Q: The target is an outer membrane protein beta-barrel domain protein from Sporomusa: MKKVILTTMLASLTLAGTAFASVPGIDTAAGQGEIGYSHYNLKSSVDVLGDMGKLKNNNFQAAYGLSDKLAITGDYLNSESQTFYSPAYGYFNDMNLNSTEIGLQYKLNKNVAVSVGNVKSELKASNDSVSTSEIFAGVAYKGAIADKVDSYASYIRSENVQDWKAGLTYGLASNITLDAGYRSFENDDLGIKAKGMGFGANYKF

The starting nanobody, numbered sequentially along its chain, is: EVQLVESGGGLVQTGDSLRLSCAASGSKRIIILWAWFRQAPGKQRELVARVNLAGSTYYADFAKVRFTISRDTAKQTVYLQMSSLRPEDTAVYYCAVVYRRETYWGQGTQVTVSS

Computed backbone of the complex, before any changes:
């Protein structure tokens, strides 16, 4: 099973298709997969604790088409660990923030999809962690603005999480796109805000 | 809304120990940080100690050796164990929590250390 999945992913690198956006799933056909990586520099804060400055984040995205209109999607956002000084509360060692979004996405048309899923936010320090898990609803948009250039936007919302992004993609090859955009993640339970620019690439297979 | 109830203050002699307690109610979500502050007469409020949601602690220099912060998340309660008390520890001690983007404060409990 693992060998078959890996072989299918490798074989899909030669798939002749249109470029796709940083919003996995909206262009994903039945049986087609997408993966993406983005690097974000996010201006991060925890409200009353203070401004943490810009943190490097690794973002991993995936989608798999279940039918012509339905896809499973995933998004994992993970910050670098940082020692942080709060003027009010002193030092915080090895803080790490991450978020995992897993959803079921339904295409309304070729430009717009809606989704439902679960968002998990986690704050880690050393050997301990605290996490929240909430049901979200979301909407995503993708549209062509020029040859090989698409614009995109997406928004998910749960009780305490708001996560939106917007940007542009460039079709480098039939199955490879480059991505540059802005992302804003907030978790009201944890008091987290993280916002900034990123760039990345996506592969369709 | 979070409400904080502090207890355990009082008049003690130099060298005694005290344990302060602070219980939170109305917090149905995560408290991301618990802290103790103090304010001596004529001085500004200063941090004594705090513990974050992951259990990591931080102490002001004057508290590092003599004071211990701990919490019981099941009871939504934070403690400050104070040992080897000195007259300069005389202050009103305040519990604080960070919850849903705001800081909530207790009413304060007086600690008086006589010689």
């Amino acid at each position: 099973m693992k060998k078959v999945i890996l072989t299918t992913m490798l074989a899909s690198l030669t798939l002749a298709g249109t470029a796709f956006a940083s919003v996995p799933g909206i262009d994903t056909a039945a049986g087609q997969g997408e993966i993406g990586y983005s690097h974000y520099n996010l201006k991060s804060s925890v409200d009353v604790l203070g401004d943490m400055g810009k943190l490097k984040n690794n973002n991993f995205q995936a989608a798999y088409g279940l039918s012509d209109k339905l896809a499973i999607t995933g998004d994992y956002l993970n910050s670098e660990s940082q020692t942080f000084y709060s003027p009010a509360y002193g030092y915080f060692n090895d803080m790490n923030l991450n978020s995992t979004e897993i959803g079921l996405q339904y295409k309304l048309n070729k430009n717009v999809a809606v989704s439902v899923g679960n968002v998990k936010s986690e704050l880690k320090a050393s050997n301990d962690s605290v996490s929240t898990s909430e049901i979200f609803a979301g909407v995503a948009y993708k549209g062509a603005i020029a040859d090989k250039v698409d614009s995109y936007a997406s928004y998910i919302r749960s009780e305490n999480v708001q996560d939106w992004k917007a940007g542009l993609t460039y079709g480098l090859a039939s199955n490879i796109t480059l991505d540059a955009g802005y992302r804003s993640f907030e978790n009201d339970d944890l008091g987290i805000k993280a916002k900034g620019m990123g760039f990345g690439a996506n592969y369709k297979f | 809304e979070v409400q904080l109830v502090e207890s355990g203050g009082g008049l003690v002699q130099t060298g005694d120990s005290l344990r302060l307690s602070c219980a939170a109610s109305g917090s149905k979500r995560i408290i991301i940080l618990w802290a103790w502050f103090r304010q001596a007469p004529g001085k500004q409020r200063e941090l004594v100690a705090r513990v974050n949601l992951a259990g990591s602690t931080y102490y002001a220099d004057f508290a590092k050796v003599r004071f211990t912060i701990s919490r019981d998340t099941a009871k939504q309660t934070v403690y400050l164990q104070m040992s080897s008390l000195r007259p300069e520890d005389t202050a009103v001690y305040y519990c604080a929590v960070v919850y849903r983007r705001e800081t909530y404060w207790g009413q304060g409990t007086q600690v008086t250390v006589s010689s």

A: All structures and binding changes here are computed predictions, not laboratory measurements.

Q: What happens with asparagine in place of Ile30 and phenylalanine in place of Asn52? In CDR1, Ile30 rests on the target's Val130; in CDR2, Asn52 only grazes its Phe92.

A: This variant is predicted to bind more tightly and becomes the baseline. Asn30 keeps the Val130 contact and hydrogen-bonds to the target's Asp189, while Phe52 nestles among its Leu49, Phe92, Met95, Leu123 and Ala125. The ring plausibly fills a hydrophobic patch, though either edit could contribute.

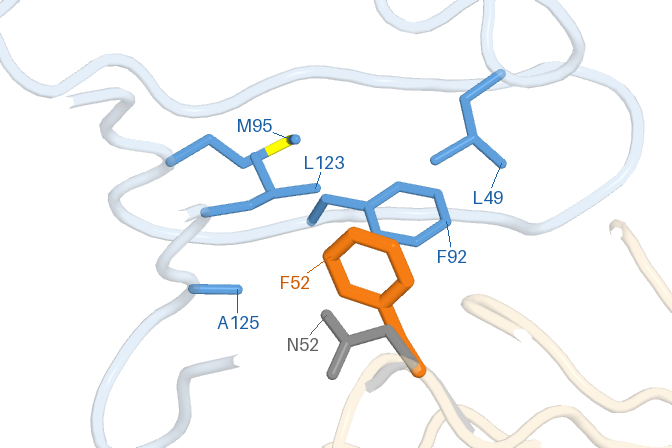
Phenylalanine in place of Asn52, near the target's Leu49, Phe92, Met95, Leu123 and Ala125, with the old side chain gray, the new orange and the target blue. In every panel, a dashed line is a polar contact in that particular model; the text goes by what most predictions agree on, which may be fewer bonds.

Q: And valine in place of Phe52, the ring on that patch?

A: It ranks lower. Val52 reaches only the target's Phe92, which suggests that this position needs size as well as hydrophobicity.

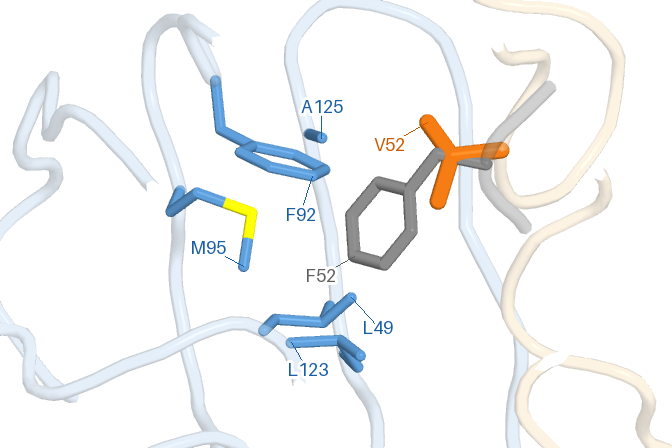
Valine in place of Phe52, with the target's Leu49, Phe92, Met95, Leu123 and Ala125.

Q: What about aspartate in place of Ala54 and phenylalanine in place of Tyr58, both in CDR2? Ala54's backbone hydrogen-bonds to the target's Asp128, and Tyr58 lies against its Gly90 and Tyr91.

A: Predicted binding is about the same, so the baseline stays. Asp54 touches the target's Ala125 and Asp128 and hydrogen-bonds to its Ser126, while Phe58 packs as tyrosine does. Lost contacts at binder positions 52, 53 and 55 may offset the gains.

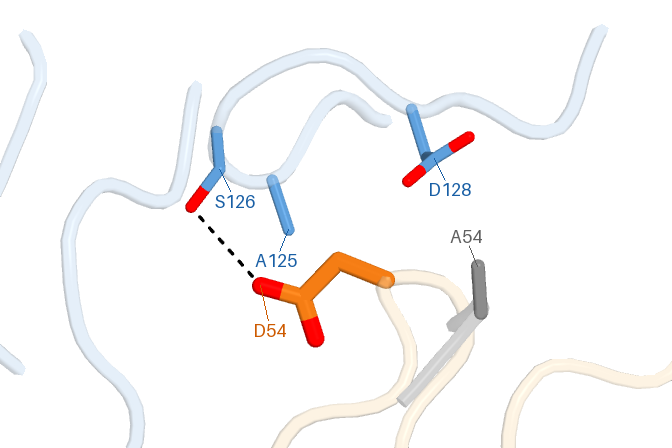
Aspartate in place of Ala54, near the target's Ala125, Ser126 and Asp128, with the old binder overlaid on the new pose.

Q: Take methionine in place of Trp34 and glutamate in place of Thr103. Trp34, in CDR1, has no consistent target contact; Thr103, in CDR3, brushes the target's Val48 and Tyr89.

A: The pair is predicted to improve binding, and both edits are kept. Glu103 leans on Val48 and hydrogen-bonds to Tyr89, while Met34 makes no lasting contact. Glutamate's longer reach is a plausible cause, but an indirect effect of Met34 cannot be excluded.

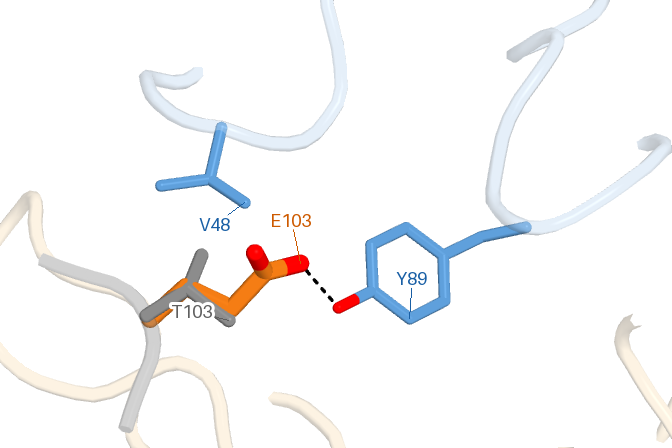
Glutamate in place of Thr103, beside the target's Val48 and Tyr89.

Q: How does methionine in place of Arg50 fare? This CDR2 arginine packs against the target's Tyr89 and Phe92 and hydrogen-bonds to the backbone of its Tyr89 and Tyr91.

A: It is expected to be a far weaker binder. Met50 retains the packing but cannot donate those hydrogen bonds, and the binder's Ala35, Tyr58 and Arg100 lose contacts too. Arginine's polar tip probably anchors this stretch of the target.

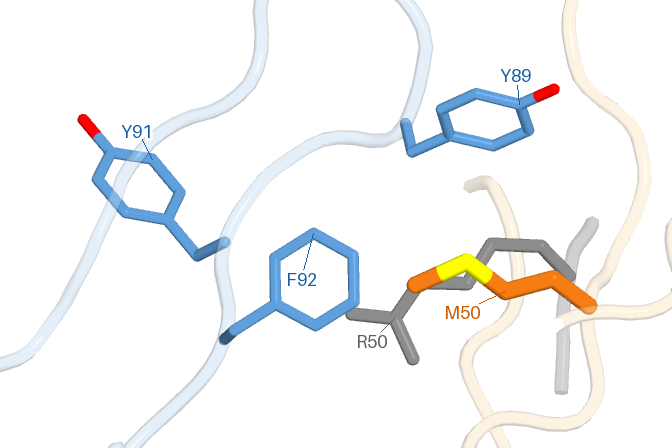
Methionine in place of Arg50, with the target's Tyr89, Tyr91 and Phe92.

Q: In CDR3, consider glutamate in place of Arg101 and leucine in place of Glu102. Arg101 forms salt bridges with the target's Asp47, Glu186 and Asp188, plus hydrogen bonds to nearby backbone. Glu102 skims the target's Val48.

A: The variant is predicted to bind more weakly. Glu101 keeps only a contact with Asp47, and Leu102 finds no stable partner. A negative charge among acidic residues is the likely problem, although the edits are not separated.

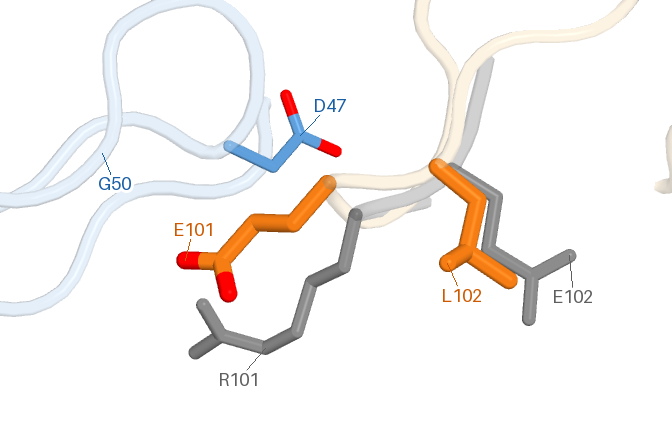
Glutamate in place of Arg101 and leucine in place of Glu102, near the target's Asp47 and Gly50, with the old binder overlaid on the new pose.

Q: What of valine in place of Ala54 and valine in place of Tyr99? In this baseline Ala54 lightly touches the target's Asp128, and Tyr99, in CDR3, has no regular contact.

A: Together they rank lower. Val54's backbone hydrogen-bonds to Asp128, and Val99 engages nothing steadily. The binder's Arg29 loses its salt bridge to the target's Glu134, and the binder's Val98 leaves the target's Tyr89. The contacts do not show which edit is responsible.

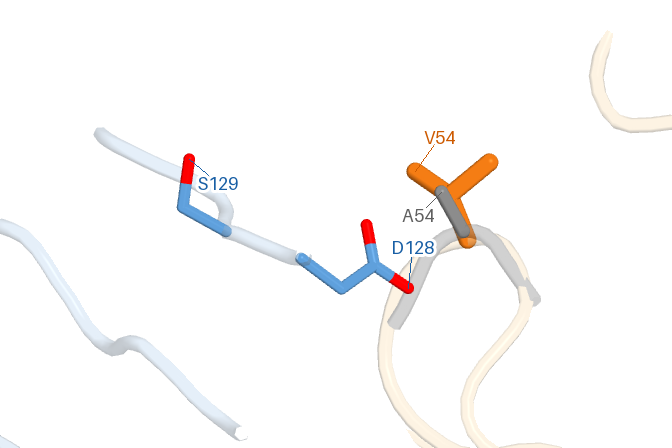
Valine in place of Ala54, near the target's Asp128 and Ser129.

Q: And alanine in place of Leu33, a CDR1 residue lying against the target's Tyr89 and Phe92?

A: That edit is predicted to impair binding. Ala33 touches the target's Val48 instead, and its methyl group seems too short to reach the two rings.

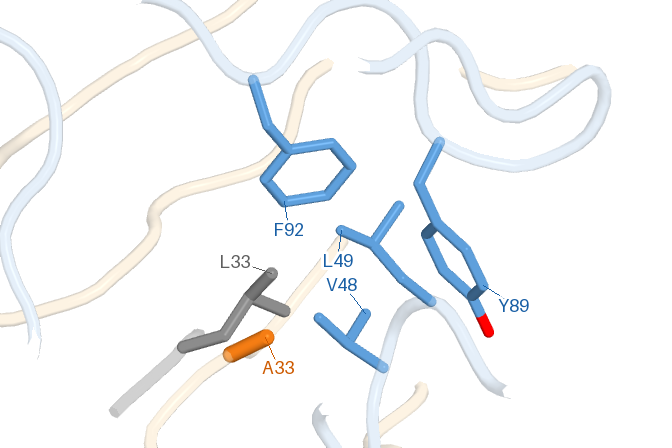
Alanine in place of Leu33, with the target's Val48, Leu49, Tyr89 and Phe92.

Q: Suppose there is asparagine in place of Ala54, at the edge of the target's Asp128, and phenylalanine in place of Val98, which meets its Val48 and Tyr89 from CDR3.

A: A weaker binder is expected. Asn54 hydrogen-bonds to Asp128 and the target's Ser129 backbone, while Phe98 lies along the target's Val46, Asp47 and Val48, away from Tyr89. The binder's Arg100 loses its salt bridge to the target's Asp189. The ring may displace CDR3, but neither edit is isolated.

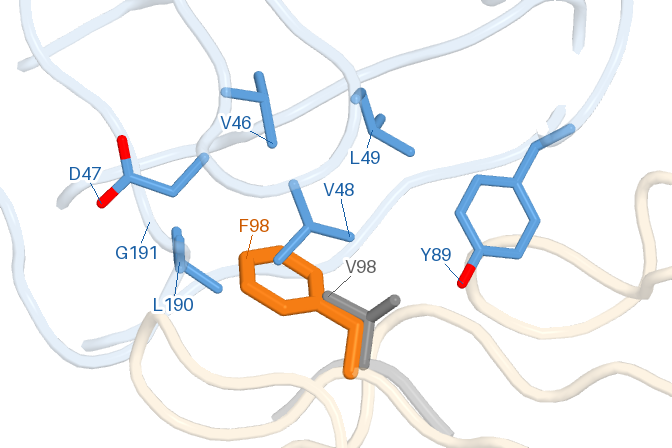
Phenylalanine in place of Val98, among the target's Val46, Asp47, Val48, Leu49, Tyr89, Leu190 and Gly191.

Q: What does glutamate in place of Ala35 do? This CDR1 alanine sits against the target's Tyr89.

A: It ranks far lower. Glu35 hardly touches Tyr89 and the pose shifts, with the binder's Arg29 trading the target's Glu134 and Glu159 for its Asp47 and Asp188. A larger, charged side chain probably cannot fit against the ring.

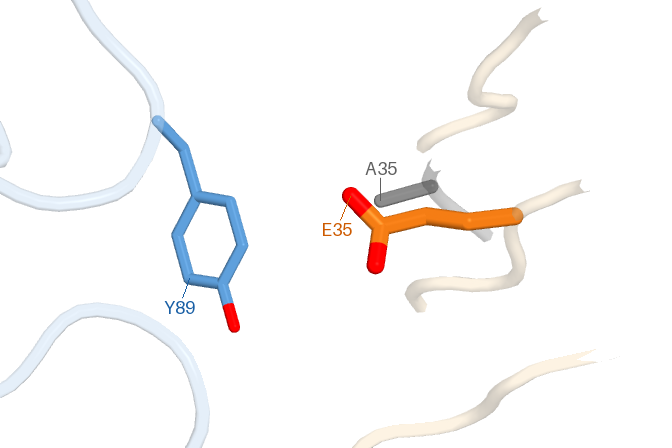
Glutamate in place of Ala35, beside the target's Tyr89.

Q: How about alanine in place of Leu53? This CDR2 leucine contacts the target's Leu123, Lys124, Asp128, Ser129 and Val130.

A: The edit is predicted to improve binding and joins the baseline. Ala53 touches only Asp128 and Ser129. The binder's Phe52 exchanges the target's Leu49 and Met95 for Asp128 and Val130, and the binder's Arg29 gains a salt bridge to the target's Asp189. Less bulk may let the loop settle more comfortably.

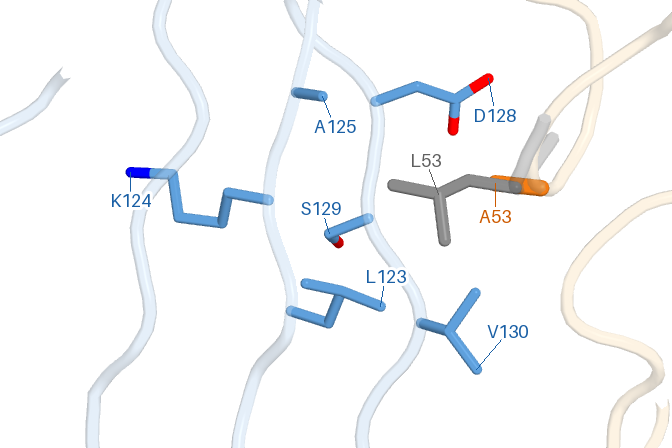
Alanine in place of Leu53, with the target's Leu123, Lys124, Ala125, Asp128, Ser129 and Val130.

Q: And tyrosine in place of Ala54, whose backbone now hydrogen-bonds to the target's Asp128?

A: The variant ranks about level and is not kept. Tyr54 makes the same backbone bond, and its ring adds no contact, which likely explains the indifference.

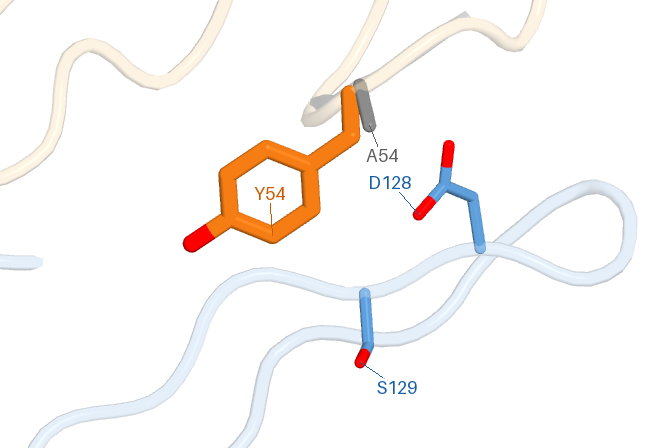
Tyrosine in place of Ala54, near the target's Asp128 and Ser129.

Q: What about phenylalanine in place of Tyr58 on its own, where the tyrosine rests on the target's Gly90 and Tyr91?

A: Predicted binding is essentially unchanged, and Tyr58 stays. Phe58 keeps both contacts, so the hydroxyl appears dispensable.

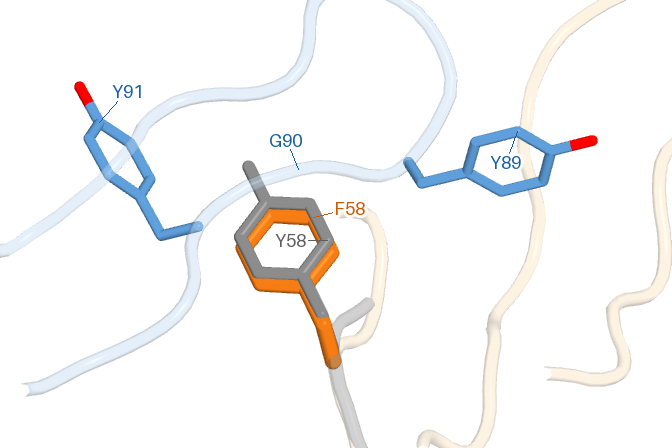
Phenylalanine in place of Tyr58, with the target's Tyr89, Gly90 and Tyr91.

Q: Take aspartate in place of Asn30 and leucine in place of Ser56. Asn30 rests on the target's Val130, and Ser56, in CDR2, bonds through its backbone to the target's Asp128.

A: This ranks about the same, leaving the baseline intact. Asp30 only brushes the target's Val130 and Ser131. Leu56 keeps the backbone bond and reaches the target's Ala125 and Ser126, while the binder's Arg101 loses some contacts. Gains and losses may cancel.

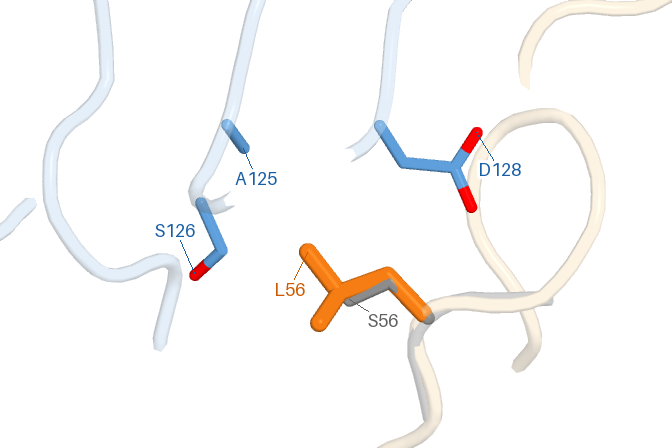
Leucine in place of Ser56, near the target's Ala125, Ser126 and Asp128.

Q: And threonine in place of Ser56, with that same backbone bond to the target's Asp128?

A: No real change in binding is predicted, so serine remains. Thr56 preserves the bond and adds packing and another hydrogen bond to Asp128. These may do little more than replace contacts with water.

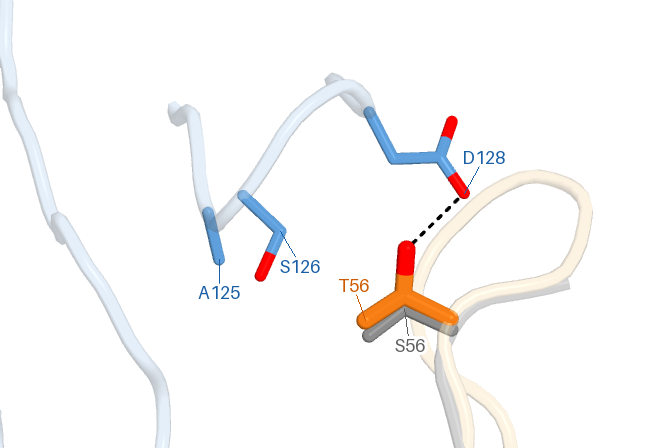
Threonine in place of Ser56, with the target's Ala125, Ser126 and Asp128.

Q: What happens with valine in place of Ala35, against the target's Tyr89?

A: It is predicted to bind more weakly. Val35 still touches Tyr89, so the contacts offer no explanation. Taken with the glutamate variant, the result suggests a space too tight for larger side chains.

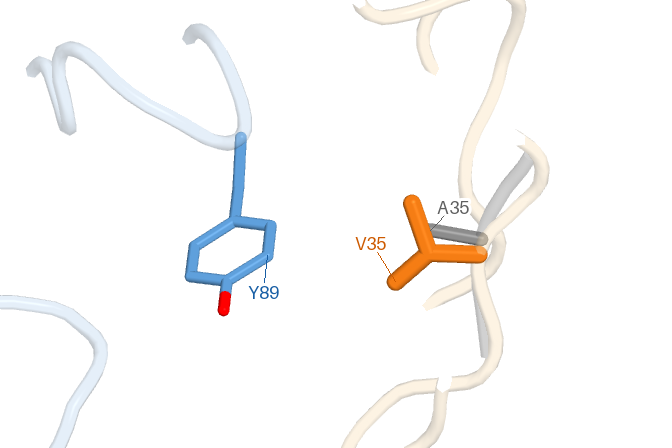
Valine in place of Ala35, beside the target's Tyr89.

Q: Consider tryptophan in place of Leu33 and serine in place of Arg100. Leu33 meets the target's Tyr89 and Phe92; Arg100, in CDR3, hydrogen-bonds to its Asn160 and forms a salt bridge with its Asp189.

A: The pair is predicted to impair binding. Trp33 keeps both aromatic partners and adds the target's Val48 and Leu49. Ser100 touches Asp189 and bonds to its backbone, but the salt bridge is gone, and the binder's Arg29 and Arg101 also lose salt bridges. Weaker charge pairing is a plausible cause, though tryptophan's bulk could contribute.

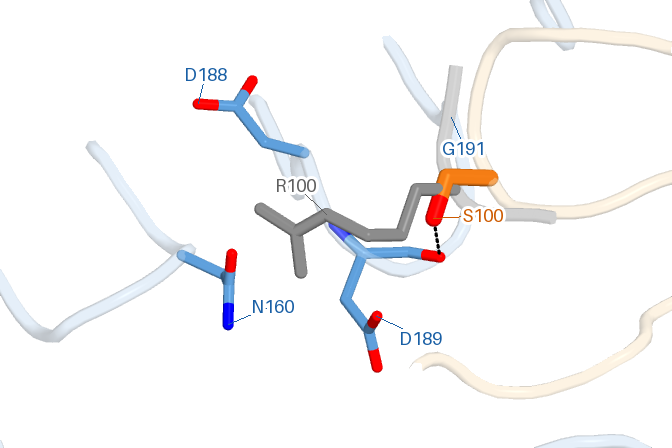
Serine in place of Arg100, near the target's Asn160, Asp188, Asp189 and Gly191.

Q: Which design is best overall?

A: The baseline carrying Asn30, Met34, Phe52, Ala53 and Glu103 ranks far higher than the start, with a confidently predicted interface: EVQLVESGGGLVQTGDSLRLSCAASGSKRNIILMAWFRQAPGKQRELVARVFAAGSTYYADFAKVRFTISRDTAKQTVYLQMSSLRPEDTAVYYCAVVYRREEYWGQGTQVTVSS

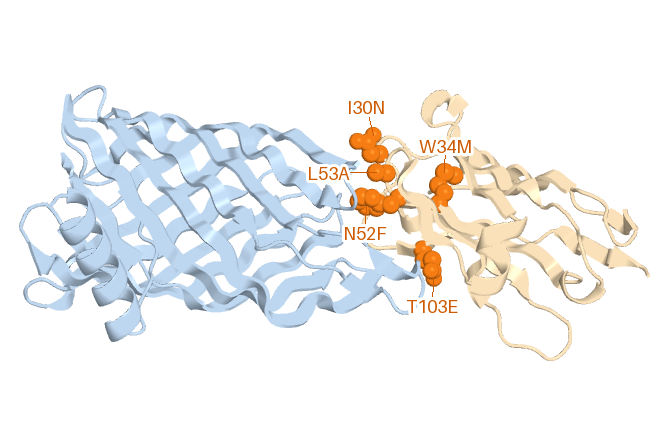
The whole final complex, with the target pale blue, the binder pale orange and side chains that differ from the start as orange spheres.

Q: What does this target want from a binder?

A: The predictions favor a close fit around the target's Tyr89 and Phe92. The binder supplies Arg50 for hydrogen bonds to the target's backbone, a tiny Ala35, and hydrophobic Leu33, Phe37, Leu47 and Val98, with Glu103 bonding to Tyr89. In CDR2 they favor a large ring at 52 beside a small residue at 53. Binder positions 54 to 56 hold the target's Asp128 through their backbones, with some freedom of side chain at 54 and 56, and either tyrosine or phenylalanine serves at 58.

The binder's Arg29, Arg100 and Arg101 complement the target's acidic Asp47, Glu134, Glu159, Glu186, Asp188 and Asp189, although 100 and 101 change only in paired edits and Arg29 is never varied. The predictions argue against removing those charges, replacing Arg50 with a nonpolar residue, enlarging Ala35, or shrinking Leu33 or Phe52.